Side-chain edits in a minibinder against a bacterial type 1 glutamine amidotransferase

Target, a bacterial type 1 glutamine amidotransferase: MKPIRIFRHIACEGPGYLGEFLDRHQVPWELVCIDADRPVPPQVDDVSGLVFMGAQASVNDSLAWRDAELEVIRKAHQAGVPMMGICFGGQLMSKALGGEVTKGDGMEIGWYPLQRINGEEHTGWLDGLPTSFDTFHWHADTFSMPPGSEPLLKSKCFRNQAYIFGDHIGMQFHLEMTEEMVEAWLSKYGSDLMLTSRCAQSSTTITDDLSAKIKQLHQVSDVIYGNWLERVRRK

Starting minibinder: SVHFSPEFVRLVDQIQDNFHELYDILDDGADESDDEIMEELFEEIEELLEQMEEYIEKSDEEIRENAEEVLRRIKEEYREQRQ

The two are predicted to dock like this:
């Protein structure tokens, strides 16, 4: 099986639990550390799937690696290579596929429930999940649904939380979090909490019962990652 | 990056937790039985705002500027919710 290629844009926003999931399922994967000045590989015929992690940059910033990743996404879409985007990665995929990325009315930070759009079950993507489930959020920008995609999930604060486009999934939220990652992000990004947005939890609320919240998150991760992996394996 | 003292961070956390309790009441459809609870939350926020002002007044110049911006944002949110 060809490897899954994962793009990391900042050291603290790596694959986390996704890497553990892929290892447990014996799926080969490789990490491209854009934050360590590694070039964006332009080819997509040597991978079985692509993953785009989060970043501190806006998708609308003019950055050479961002432009190169937009081209890789378009090429992968044309070639039918499955893709998964997480936070910045979900926004980047939306932009590449004809969507827009804009600033939201405030930040969404912490543990928030997601609901399905239109109330119907999406066959093969959310099977086995409850109708409402919590995920971890840390973002200010939002994406539109790219033309030809299907809306999947929303939160109270942001209507656009996930979309599917064929074998691709774009997500605004973070399924990859570990306890260590949450603590690292609070240390590195904690000034975001001082901006006191309606949808930004306190650091105390974020860390309360963190082990249980992470375990519940990983139950959601296993379902969504598993459903995407089935699409990767068909290639 | 800007570092706030643990005391200032605790004040902001407490204010944010009070706002979230208020938001939960409003999102669930506040009724007359909620008026007393909401007033108590506003009073607690007012007390915490006073503590923030005292902290800022005693702070060094560098900390003061950044903390005043945080205070300004919180006061703006308080005014919006009070209306």
């Amino acid at each position: 099986m060809k490897p899954i290629r994962i793009f990391r844009h900042i050291a603290c926003e790596g694959p986390g639990y996704l890497g553990e999931f892929l290892d447990r399922h014996q799926v080969p994967w490789e990490l491209v550390c854009i934050d360590a000045d590694r070039p964006v590989p332009p080819q997509v015929d040597d991978v079985s799937g692509l993953v785009f992690m989060g970043a501190q940059a806006s998708v609308n910033d003019s950055l050479a690696w961002r432009d190169a990743e937009l081209e890789v996404i378009r090429k992968a879409h044309q070639a039918g290579v499955p893709m998964m985007g997480i936070c910045f990665g979900g926004q980047l995929m939306s932009k590449a596929l004809g969507g827009e990325v804009t600033k939201g009315d405030g930040m969404e930070i912490g543990w928030y429930p997601l609901q399905r759009i239109n109330g119907e079950e999406h066959t093969g993507w959310l099977d086995g999940l409850p109708t409402s489930f919590d995920t971890f959020h840390w973002h200010a920008d939002t994406f539109s649904m790219p033309p030809g995609s299907e809306p999947l999930l929303k939160s109270k604060c942001f209507r656009n939380q996930a979309y599917i486009f064929g074998d691709h999934i774009g997500m605004q939220f973070h399924l990859e979090m570990t306890e260590e990652m949450v603590e690292a992000w609070l240390s590195k990004y904690g000034s975001d909490l001082m901006l006191t947005s309606r949808c930004a939890q306190s650091s105390t609320t974020i860390t309360d019962d963190l082990s249980a919240k992470i375990k519940q998150l990983h139950q959601v991760s296993d379902v969504i990652y598993g459903n995407w992996l089935e699409r990767v394996r068909r290639k | 990056s800007v570092h706030f003292s643990p005391e200032f961070v605790r004040l902001v956390d407490q204010i944010q937790d009070n706002f979230h309790e208020l938001y939960d009441i409003l999102d669930d459809g506040a009724d007359e039985s909620d008026d007393e609870i909401m007033e108590e939350l506003f009073e607690e926020i007012e007390e915490l705002l006073e503590q923030m002002e005292e902290y800022i007044e005693k702070s060094d110049e560098e900390i003061r500027e950044n903390a005043e911006e945080v205070l300004r944002r919180i006061k703006e949110e308080y005014r919006e919710q009070r209306q």

All structures and outcomes described here were predicted by computation, and none was checked by experiment.

The first step changed Phe4 to Tyr in a binder loop. The starting design had no reliable placement on the target, so no contacts could be assigned to Phe4. The variant ranked higher and became the template, the best design so far and the basis for further edits. Tyr4 lay against target Met194, a plausible pairing since aromatic rings sit well against methionine, although this did not explain the value of the added hydroxyl.

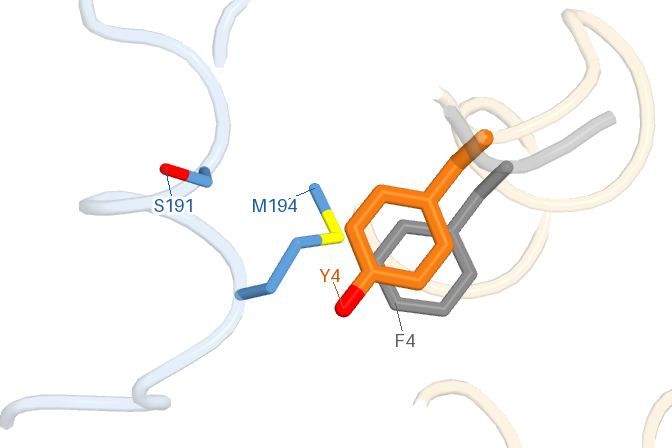
Phe4 to Tyr near target Ser191 and Met194, with the old side chain gray, the new one orange and target residues blue. The close-ups each come from a single predicted structure, whose polar contacts are dashed; only those that persist from model to model count as bonds in the text.

The second step combined Asp13 to Ser with Asp17 to Arg in the binder's first helix. Asp13 had touched target Ser202 and hydrogen-bonded to Ser203 and Thr204, while Asp17 had bonded to Ser202 and Thr205. The pair was predicted to diminish binding and was dropped. No dependable binding position remained, perhaps because neither replacement could accept hydrogen bonds from these hydroxyls as a carboxylate does.

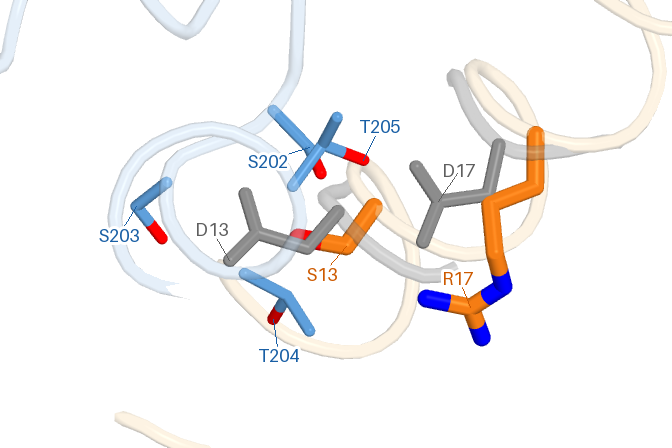
Asp13 to Ser and Asp17 to Arg beside target Ser202, Ser203, Thr204 and Thr205.

Next came Val70 to Ile and Arg73 to Met in the binder's third helix, where Val70 had rested on target Met194 and Arg73 had grazed Leu195 and Thr196. This design ranked lower and was set aside. Its placement was uncertain, and either extra bulk at 70 or lost polarity at 73 could have been responsible.

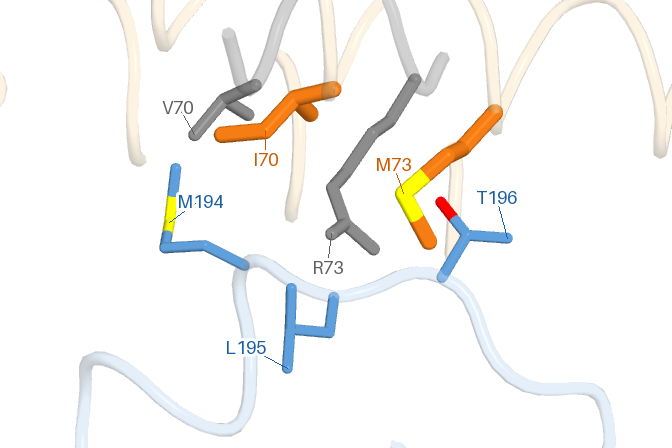
Val70 to Ile and Arg73 to Met with target Met194, Leu195 and Thr196.

The fourth step changed Val12 to Leu, at a first-helix position that also contacted target Met194. It was predicted to diminish binding sharply, and Val12 stayed. The variant had no settled position on the target. Leucine is only one carbon larger but branches farther out, which suggested a tight fit around Met194.

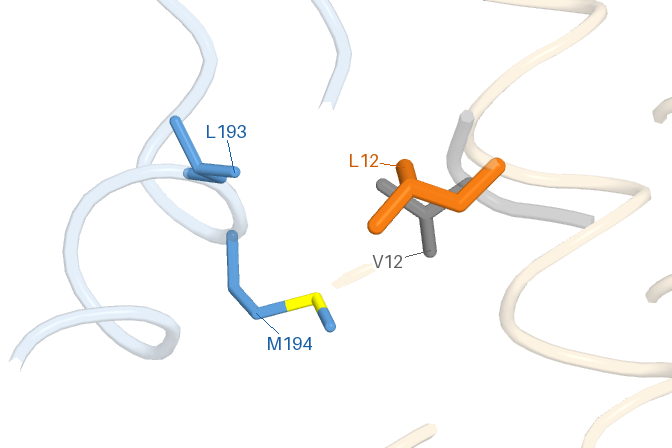
Val12 to Leu near target Leu193 and Met194.

In the fifth step, His20 to Asn replaced a first-helix residue that had hydrogen-bonded to the backbone of target Ala200 and leaned on Gln201. The design ranked higher and became the template. Asn20 kept the Ala200 bond without the Gln201 contact, and binder Asp13 gained a bond to the Ser203 backbone. The smaller, neutral amide may have let the helix seat more closely.

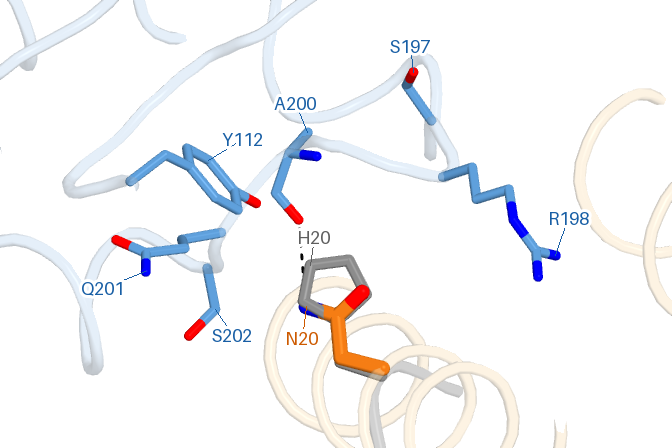
His20 to Asn with target residues including Ala200, Gln201 and Ser202.

Asp17 to Phe followed, at the residue bonded to target Ser202 and Thr205. The variant ranked lower and was not kept. Phe17 lay against Thr204, while binder Gln16 and Asn20 picked up contacts with Ser202. These apparently did not compensate for the carboxylate's hydrogen bonds, which a phenyl ring cannot make.

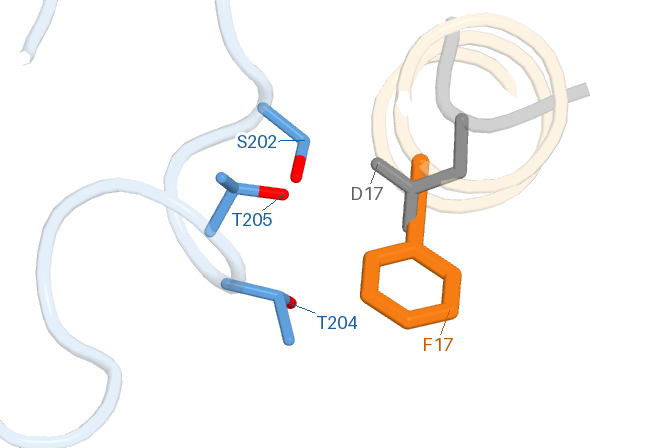
Asp17 to Phe beside target Ser202, Thr204 and Thr205.

The seventh step paired Asp13 to Lys with Asp17 to Asn. Asp13 had touched target Ser202 and bonded to both the backbone and side chain of Ser203, and Asp17 had bonded to Ser202 and Thr205. Predicted binding was greatly diminished, so the template stood. The variant could not be placed reliably. Losing both carboxylates was a likely cause, though the effect of the conservative asparagine could not be separated from that of the long, cationic lysine.

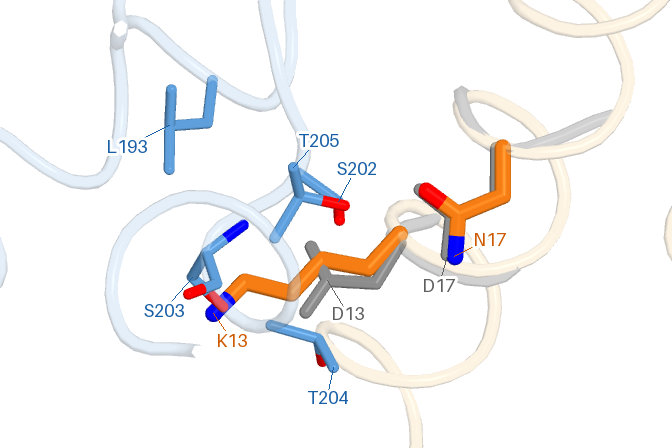
Asp13 to Lys and Asp17 to Asn, overlaid on the earlier design's pose, near target Ser202, Ser203, Thr204 and Thr205.

Farther along the first helix, Asp27 to Glu lengthened a side chain that had formed salt bridges with target Lys156 and Arg198. The ranking was essentially unchanged, and Asp27 was retained. Glu27 lost the Arg198 bridge but both paired with and lay against Lys156, seemingly an even trade.

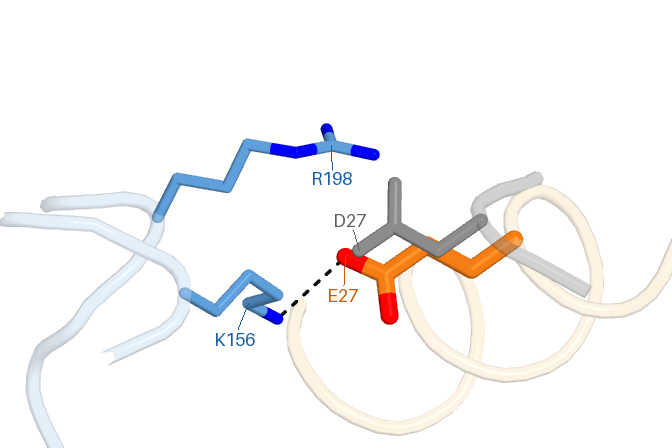
Asp27 to Glu with target Lys156 and Arg198.

The ninth step changed Gln81 to Leu in the third helix, where the glutamine had only brushed target Arg198. Predicted binding stayed about level, and the edit was not adopted. Leu81 made no persistent target contact, consistent with a peripheral position. New contacts from binder Gln16 to target Ser202 and from binder Glu77 to target Thr196 brought no evident gain.

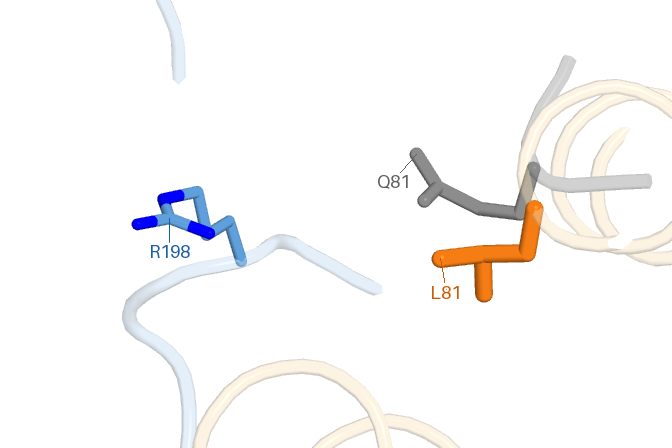
Gln81 to Leu near target Arg198.

Asn20 to Glu and Ile74 to Val were then made together. Asn20 had bonded to the backbone of target Ala200, and Ile74, in the third helix, had rested on Thr196. The design ranked far lower and was discarded. Val74 still reached Thr196, but Glu20 left Ala200 to touch Gln201 and bond to Thr205 and the Ser202 backbone. Binder Asp17 lost its Thr205 bond, and Asp13 its bond to the Ser203 backbone. The longer acid may have competed with the aspartates, although a cost from Val74 could not be excluded.

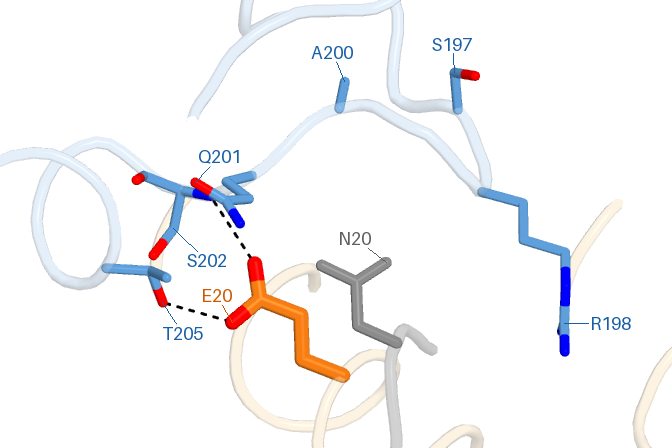
Asn20 to Glu with target residues including Ala200, Gln201, Ser202 and Thr205.

The eleventh step made Asp17 to Lys and Val70 to Phe, altering the binder's links to target Ser202 and Thr205 and to Met194, respectively. The edits were predicted to diminish binding severely, and neither was kept. No trustworthy placement emerged. Lysine cannot accept hydrogen bonds as aspartate did, and phenylalanine may have crowded Met194, so either might have sufficed.

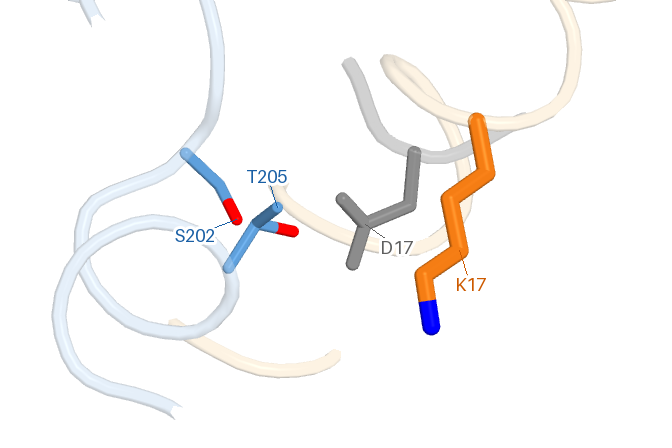
Asp17 to Lys beside target Ser202 and Thr205.

The twelfth step joined Tyr23 to Trp, in the first helix, with Arg73 to His. Tyr23 had lain against target Arg198, and Arg73 against Leu195. Together they were predicted to boost binding, and both entered the template. Trp23 spread across Thr196, Ser197 and Arg198, while His73 touched Leu195 and Thr196 and bonded to the Thr196 backbone. Binder Asp13 and Gln16 also gained contacts, though Ile74 lost its own. Broader coverage of the target loop and the new backbone bond were both plausible contributors.

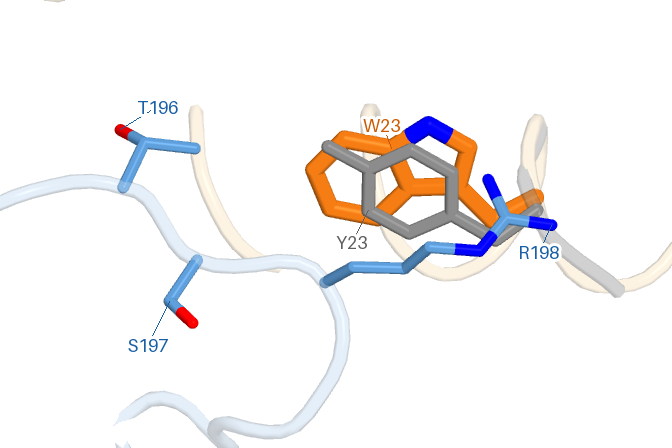
Tyr23 to Trp with target Thr196, Ser197 and Arg198.

Gln16 to Asn and Phe19 to Met came next, both in the first helix. Gln16 had touched target Thr196 and Ser202 and bonded to the backbones of Ser197 and Ala200, and Phe19 had rested on Thr196. The variant ranked much lower, leaving the template unchanged. Asn16 bonded instead to Thr196 and the Leu193 backbone, Met19 still touched Thr196, and binder Asp13 lost its bonds to Thr204. The shorter amide probably could not span the loop, but losing the ring at 19 may also have mattered.

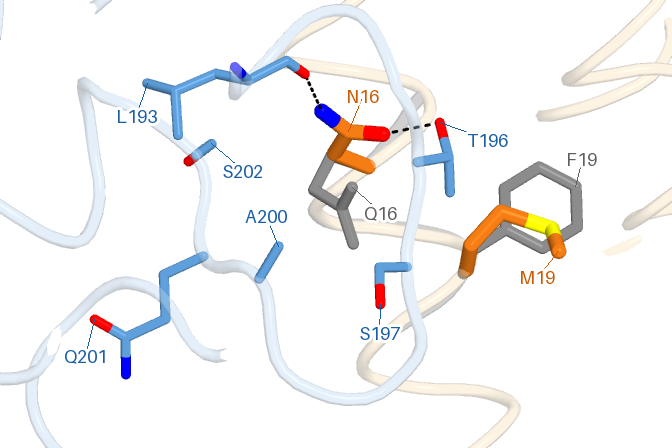
Gln16 to Asn and Phe19 to Met with target residues including Leu193, Thr196, Ser197 and Ala200.

The fourteenth step changed Phe8 to Met in the first helix and Glu62 to Ser in the third, neither of which had been in sustained contact with the target. This design ranked higher and became the template. Met8 only skimmed target Met194, and Ser62 stayed clear. Binder Tyr4 gained contact with Ser191 and Ile74 returned to Thr196, while Trp23 and His73 no longer packed against Thr196. These shifts did not clearly explain the gain or assign it to either edit.

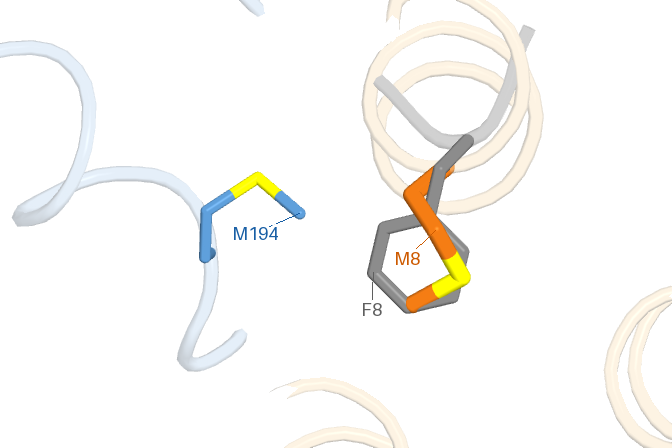
Phe8 to Met near target Met194.

Phe19 to Ile was then made alone, at a binder residue that by now only grazed target Thr196. The edit was predicted to diminish binding markedly and was rejected. Ile19 had no lasting target contact, and binder Trp23 lost Ser197, although Gln16 gained packing with Ala200. The slight direct contact hardly accounted for so large a loss. Since methionine here had also accompanied a steep fall, the ring may have supported its neighbours or the binder's fold.

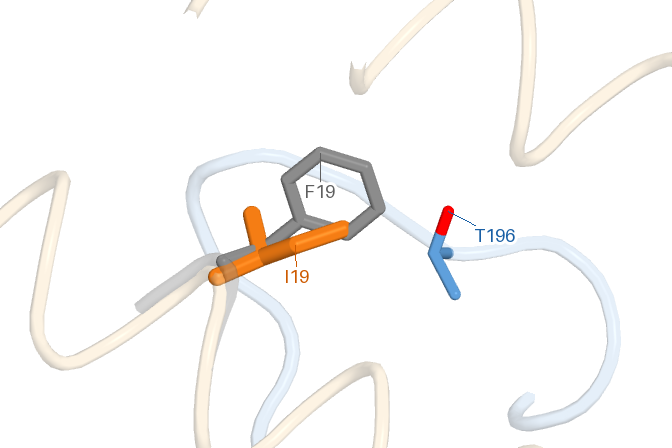
Phe19 to Ile near target Thr196.

The best design was that of the fourteenth step, which carried Tyr4, Met8, Asn20, Trp23, Ser62 and His73, ranked far higher than the start and had a confidently predicted interface.

Its sequence was: SVHYSPEMVRLVDQIQDNFNELWDILDDGADESDDEIMEELFEEIEELLEQMEEYIEKSDESIRENAEEVLRHIKEEYREQRQ

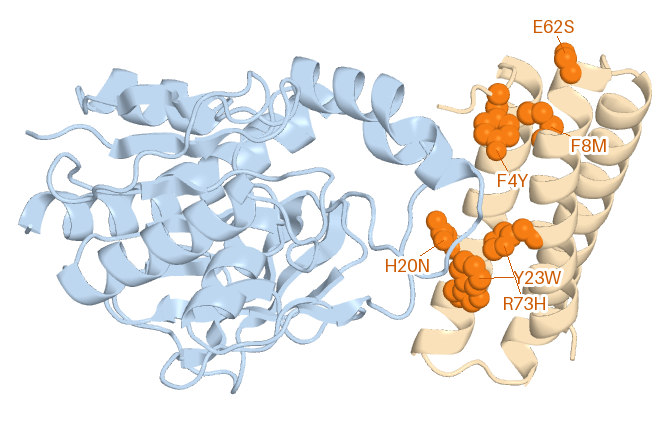
The final complex, with the target pale blue, the binder pale orange and side chains that differ from the start as orange spheres.

Overall, the predictions favored a binder whose first and third helices covered the target from Ser191 to Thr205. Around target Met194, they favored tyrosine at binder position 4 and compact valines at 12 and 70. Along the target loop from Leu195 to Ser202, the preferred binder offered backbone hydrogen bonds from Gln16, the small, neutral Asn20 and His73, with packing from Trp23 and Ile74. The target hydroxyls of Ser202 to Thr205 were best met by aspartates at binder positions 13 and 17, and target Lys156 and Arg198 by either acid at 27.

The predictions argued against enlarging binder Val12, replacing the ring of Phe19 or putting a hydrophobic ring in place of Asp17. Bulkier residues at 70, cations at 13 or 17, a shorter amide at 16 and glutamate at 20 also appeared worth avoiding, although that evidence came only from paired edits.